Biochemist: The target is YcfA-like protein from Sulfobacillus, and the binder is a nanobody. Both are numbered straight along the chain shown.
Target sequence: MTAREVLRKLKKLGFVIDHVSGSHYILIGPQHQRTVVPFHGSRDLRQGTLLAIIKQAQVSEEVFRQL
Starting nanobody: QVQLVESGGGSVQAGGSLRLSCAASGNIDDLNVVGWFRQAPGKEREGVAALIVIFEFTYYADSVKGRFTVSLDNAKNTVYLQMNSLKPEDTALYYCAAGDELVGDDALRPSNYAYWGQGTQVTVSA

In silico complex, binder last:
């Protein structure tokens, strides 16, 4: 799953950009949950990074992947 | 391939306003960033404003903050630059640009942009 795909799913969950730091987007959700999405071109995110993003977004992995 | 066509340039007195438009021929949702650049005679092209498409998150050069606003109308596939409180130093050829890579703090760097318009002239007289 690429950074672009993750960002689109987070937008569907109501996240917005709080700020950008280097090559990382810092996002805040409607319940004030904070998650950080690194981007490196169009490559897939590492599995551990993806799972951390999903956990910080406070959604289940199953729900997130189905968005 | 995306084609970009700017319009809305012209001559205005200092303190005036202009709105630039940039019509895109391709689907703007396939892009990651859109931006406005300018080049005055004898100077290098500089970034003015940029917008991350997916979130409409904006960047501005310090010299235009509070005076210029970049926006996107997805339904019209068009990017706008609202320029208020214009100064003679804003006189330049203004370019619309777009890129298909995600950008960070370097959003106003021309090398991040793959697609460019032909430019529209803005002239601000004292």
Everything we discuss, structures and outcomes alike, is computed by a structure prediction model, and no experiment has checked it.

Biochemist: The first round pairs two swaps in CDR3, V103→P + A114→D. V103's backbone hydrogen-bonds to the target's Y25, while A114 has no steady contact with the target. Is the pair bad news for binding?

Structural biologist: Yes, bad news: it is predicted to bind worse than the starting design, which stays the baseline. P103 still makes the backbone bond to Y25, and D114 touches nothing steadily. The listed contacts don't explain the drop, and with two swaps made together I can't say which one is responsible.

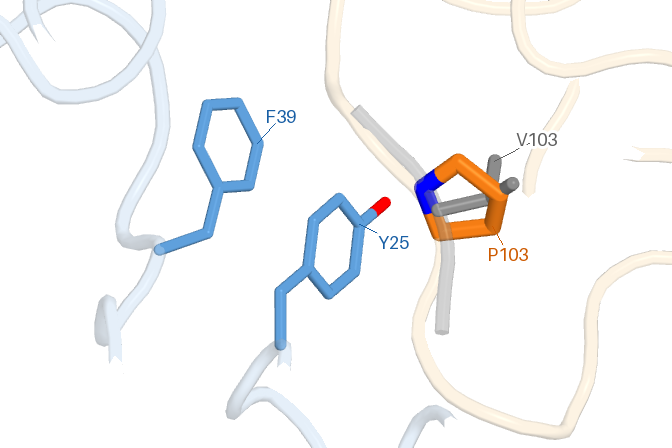
V103→P in close-up, with the old side chain in gray, the new one in orange and the target's Y25 and F39 in blue. Only one of the repeated predictions is pictured each time, with dashes for its possible hydrogen bonds; a bond that most other predictions lack is treated as absent in the text.

Biochemist: Next is F55→L in CDR2. F55 lies across a greasy patch of the target, packing on L7, K11, V16, I17 and L27. Would the variant bind weaker than the baseline, or stronger?

Structural biologist: Probably neither; the prediction puts them roughly equal, so the baseline stays. L55 still packs on L7, K11 and I17 but no longer reaches V16 or L27. Leucine is smaller than phenylalanine yet just as hydrophobic, which may be why so little is lost.

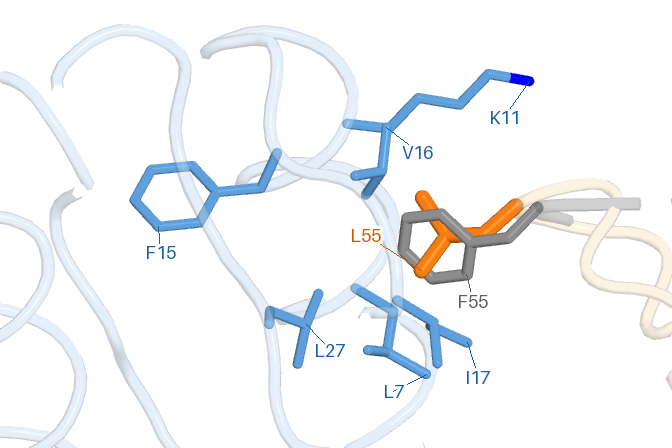
F55→L in close-up, with the target's L7, K11, F15, V16, I17 and L27.

Biochemist: Staying in CDR2, we have I54→D, together with A114→D again. I54 packs on L7 and R8 of the target's helix, and its backbone hydrogen-bonds to K11. A gain or a loss?

Structural biologist: A gain, by prediction, and this double variant becomes the new baseline. D54 keeps the backbone bond to K11, still packs on R8 and adds a salt bridge to it. An acidic side chain suits a helix face carrying R4, R8 and K11 better than a greasy one, so that is the likely reason. Still, A114→D came along too, and although D114 has no steady contact, its share is untested.

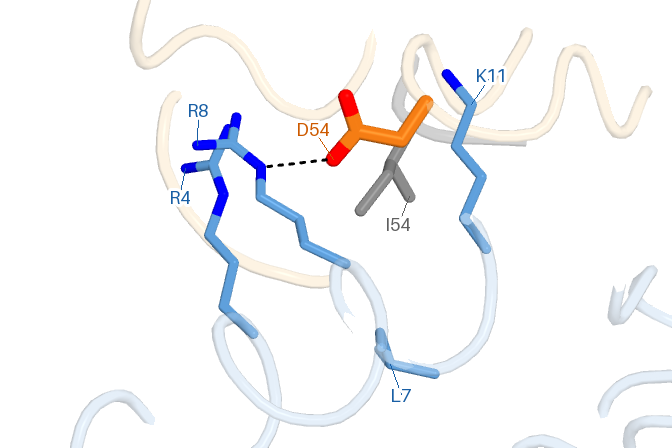
I54→D in close-up, with the target's R4, L7, R8 and K11.

Biochemist: Now V103→P by itself, on the new baseline. As before, V103 offers Y25 a backbone hydrogen bond. May I ask whether this is bad news?

Structural biologist: It is, and badly so: the variant is predicted to be far worse, and the baseline stands. The bond to Y25 survives once more, but the neighbouring L102 gives up A3 and L7 and leans on Y25 instead. Proline is rigid, so it may hold this loop in a shape that places L102 poorly.

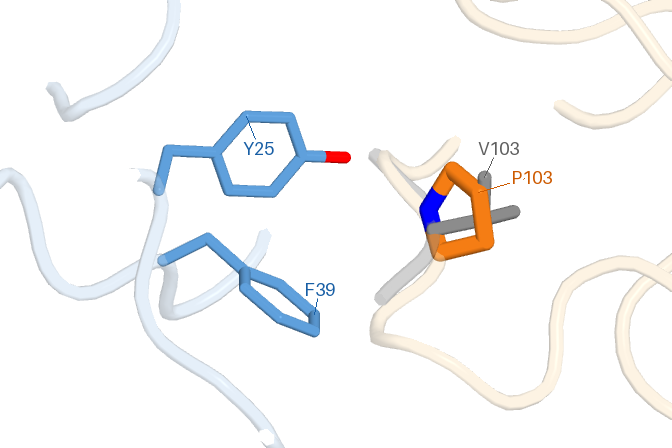
V103→P in close-up on the newer baseline, with the target's Y25 and F39.

Biochemist: That brings us to L102 itself, which packs on A3, R4, L7 and F39. With L102→Y, would you expect weaker or stronger binding than the baseline?

Structural biologist: Weaker, and by a large margin in the prediction, so the baseline is unchanged. Y102 packs on Y25 and F39 but leaves A3, R4 and L7, and the backbone bond from D100 to R4 goes as well. The tyrosine ring is probably too bulky to settle where leucine did.

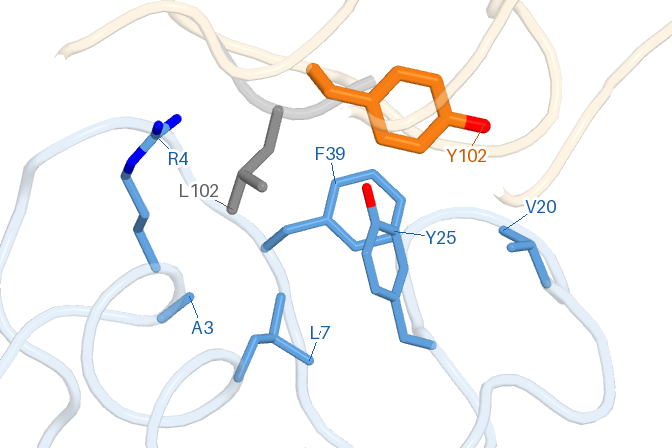
L102→Y in close-up, with the target's A3, R4, L7, V20, Y25 and F39.

Biochemist: The next round joins D54→I in CDR2 to G99→V in CDR3. D54 holds the salt bridge to R8 and the backbone bond to K11; G99 has no steady contact. Gain or loss?

Structural biologist: A loss, according to the prediction, and the baseline stays. I54 packs on L7 and R8 and keeps the backbone bond to K11, but the salt bridge is gone. Losing that charge pairing is a plausible cause. V99 touches nothing steadily, though this round alone can't clear it of blame.

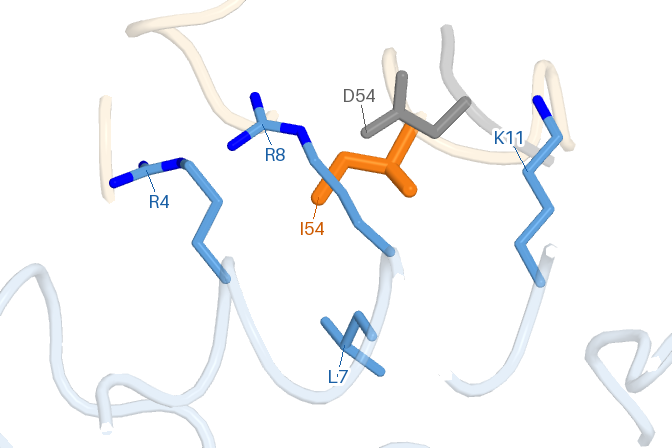
D54→I in close-up, with the target's R4, L7, R8 and K11.

Biochemist: Then A107→L, late in CDR3, where the alanine has no steady contact with the target. Is the larger side chain bad news for binding?

Structural biologist: Yes, very: the variant is predicted to be far worse, so we keep the baseline. L107 only grazes Y25, while L102 loses A3 and the backbone bonds from L31 and D100 to R4 disappear. N32 gains a hydrogen bond to R4, which evidently doesn't compensate. The added bulk may be pushing the loop out of place.

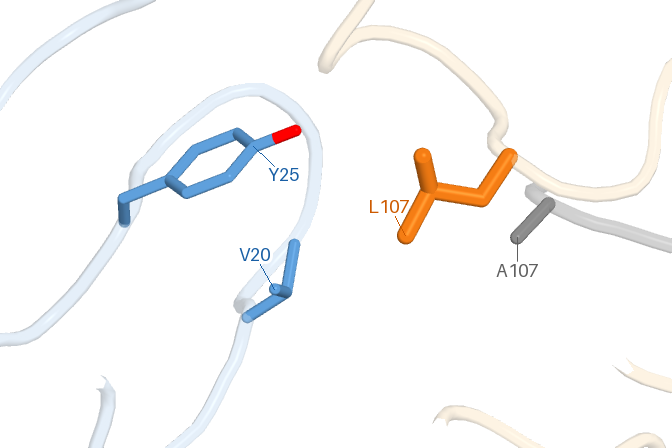
A107→L in close-up, with the target's V20 and Y25.

Biochemist: Over to CDR1 for L31→F. L31's listed contact is a hydrogen bond from its backbone to R4. Would the variant bind weaker or stronger than the baseline?

Structural biologist: Roughly the same, as far as the prediction can tell, and the baseline stays. F31 keeps the backbone bond. Around it, N32 gains packing and a hydrogen bond on R4, while D100 loses its backbone bond there. Since L31 contributes through its backbone, changing its side chain may matter little.

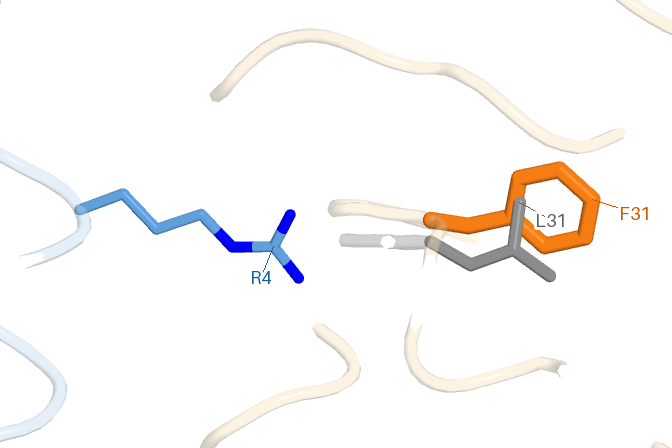
L31→F in close-up, with the target's R4.

Biochemist: Here G99→V comes alone. The glycine still has no steady contact with the target. A gain or a loss?

Structural biologist: A gain in the prediction, so G99→V joins the baseline. V99 doesn't touch the target either. The changes are elsewhere: N32 packs on R4, I52 on I17 and D105 on V20, while F57 lets go of V20. Valine is less flexible than glycine, so it may steady the loop, but the contacts don't prove that. It also makes D54→I the likelier culprit in the earlier pair.

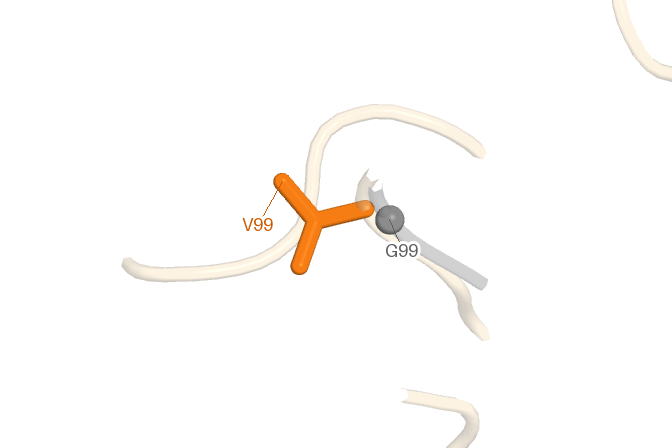
G99→V in close-up, with no target residue near enough to be drawn.

Biochemist: D105→R is next, in CDR3. D105 packs on V20, S21 and G22, and bonds to G22's backbone through both its own backbone and its side chain. Is reversing the charge bad news?

Structural biologist: Yes, seriously bad: it is predicted to be far worse, and the baseline holds. The model can't place R105 with any confidence, so I won't describe new contacts for it. A longer side chain of opposite charge probably can't stand in for the compact aspartate beside G22.

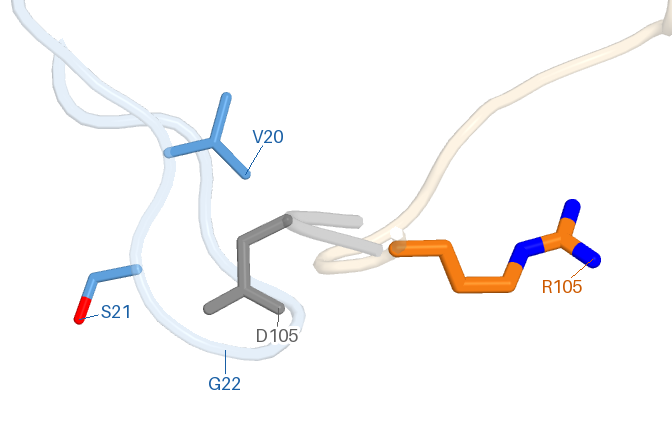
D105→R in close-up, with the target's V20, S21 and G22.

Biochemist: Its neighbour gets a much smaller change, G104→A. G104 just brushes V20, G22 and F39. Weaker than the baseline, or stronger?

Structural biologist: Weaker again, and far weaker by prediction, so nothing is carried forward. A104 makes only glancing contact with V20, G22, S23 and Y25. Meanwhile D105 loses its packing on V20 and S21 and its backbone-to-backbone bond with G22. Even one extra methyl group may be too much where the loop runs this close to the target.

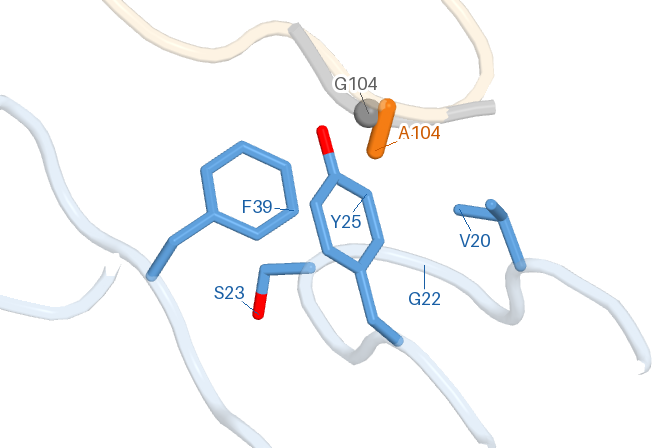
G104→A in close-up, with the target's V20, G22, S23, Y25 and F39.

Biochemist: We return to L102, this time with L102→F. The leucine packs on A3, R4, L7 and F39. Does a ring without tyrosine's hydroxyl give a gain or a loss?

Structural biologist: A loss, and a large one in the prediction; the baseline remains. F102 packs on L7, Y25 and F39 but misses A3 and R4. V103's backbone bond to Y25 and D105's packing on V20 are lost too. With both aromatic swaps faring badly, the ring's size looks like the problem more than the hydroxyl.

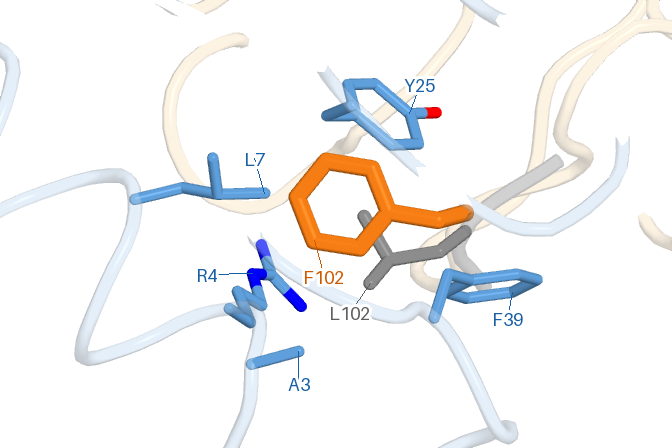
L102→F in close-up, with the target's A3, R4, L7, Y25 and F39.

Biochemist: Back in CDR1, N32 packs on R4. If it becomes leucine, N32→L, is that bad news?

Structural biologist: It is; the variant is predicted to be far worse, and the baseline stays. L32 has no steady contact with the target. The backbone bonds from D29 and L31 to R4 are lost, as is a salt bridge between D54 and R4. A purely greasy, branched side chain seems to find no good partner beside that arginine.

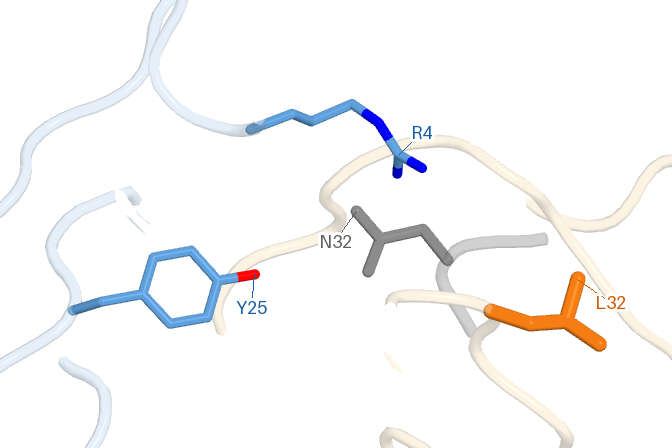
N32→L in close-up, with the target's R4 and Y25.

Biochemist: Same position, different side chain: N32→W. The asparagine's contact is still its packing on R4. Weaker or stronger?

Structural biologist: Stronger, by prediction, and N32→W enters the baseline. W32 packs on R4, L7 and Y25 and hydrogen-bonds to Y25. That comes despite losing the backbone bonds from D29 and L31 to R4 and I52's packing on I17. Tryptophan offers a broad aromatic face plus a polar group, which leucine lacks, and that probably explains the difference.

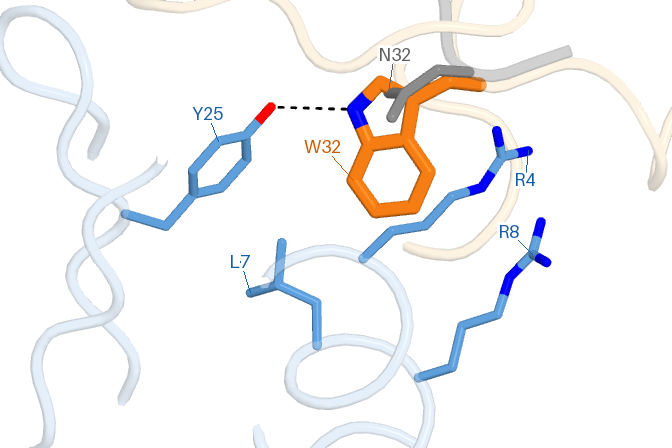
N32→W in close-up, with the target's R4, L7, R8 and Y25.

Biochemist: In CDR2, F57 packs on I17, H19 and V20, along a strand of the target. Would F57→I be a gain or a loss?

Structural biologist: A loss, with the variant predicted to be far worse, so the baseline is kept. I57 reaches only I17. D54 picks up a backbone bond to K11, but that doesn't rescue it. Isoleucine is likely too small to cover the stretch that phenylalanine spans.

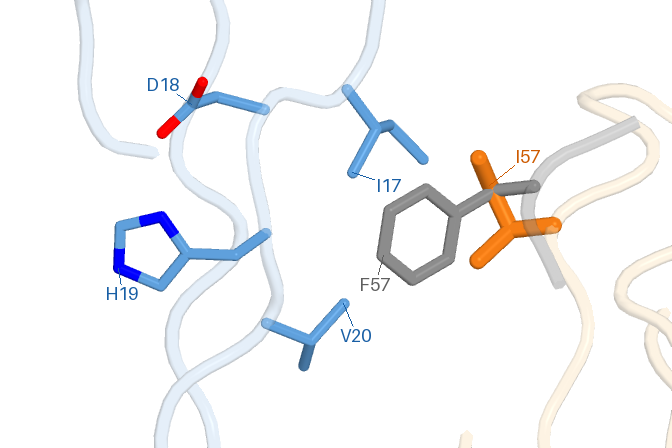
F57→I in close-up, with the target's I17, D18, H19 and V20.

Biochemist: Another CDR3 pair: D100→S + G104→R. D100 has a backbone bond and a salt bridge to R4, and G104 only skims V20, G22 and F39. Are these bad news together?

Structural biologist: Yes, the pair is predicted to be worse, and the baseline stands. S100 keeps the backbone bond but, being uncharged, loses the salt bridge. R104 packs on G22 and S23, and I52 regains I17. Either swap could be at fault, though G104 had already tolerated alanine poorly.

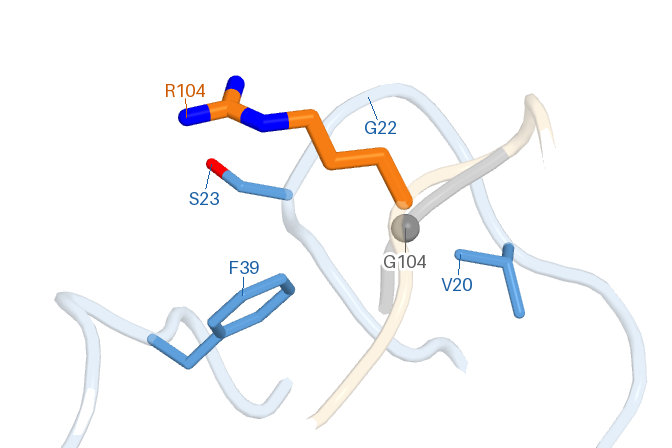
G104→R in close-up, with the target's V20, G22, S23 and F39.

Biochemist: So which design stands as the overall best?

Structural biologist: The current baseline, which carries I54→D, A114→D, G99→V and N32→W. It is predicted to be far better than the starting design, though whether it really binds is unknown.
Final nanobody: QVQLVESGGGSVQAGGSLRLSCAASGNIDDLWVVGWFRQAPGKEREGVAALIVDFEFTYYADSVKGRFTVSLDNAKNTVYLQMNSLKPEDTALYYCAAVDELVGDDALRPSNYDYWGQGTQVTVSA

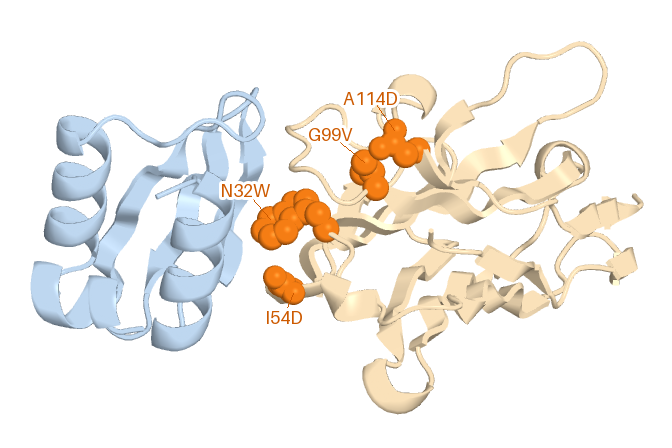
The whole final complex, with the target in pale blue, the binder in pale orange and the side chains that differ from the start as orange spheres.

Biochemist: What, then, does this target want from a binder?

Structural biologist: The predictions favor acidic side chains facing its basic helix. D54 pairs with R8 and D100 with R4, although the evidence for each comes from paired swaps. Beside R4 and Y25, position 32 favors tryptophan over asparagine, and leucine is the one to avoid.

Biochemist: And the greasy contacts?

Structural biologist: Position 102 favors leucine, which fits among A3, R4, L7 and F39; tyrosine and phenylalanine both do badly there. Position 57 wants phenylalanine's reach along I17, H19 and V20. Position 55 needs something hydrophobic, but leucine serves about as well as phenylalanine.

Biochemist: What about the rest of CDR3?

Structural biologist: Keep D105 for G22, and keep G104 small, since even alanine is predicted to hurt. Avoid proline at 103 and leucine at 107. Valine at 99 helps without touching the target, so loop shape seems to count as well as contact. A114→D remains an open question, because it was never tried alone.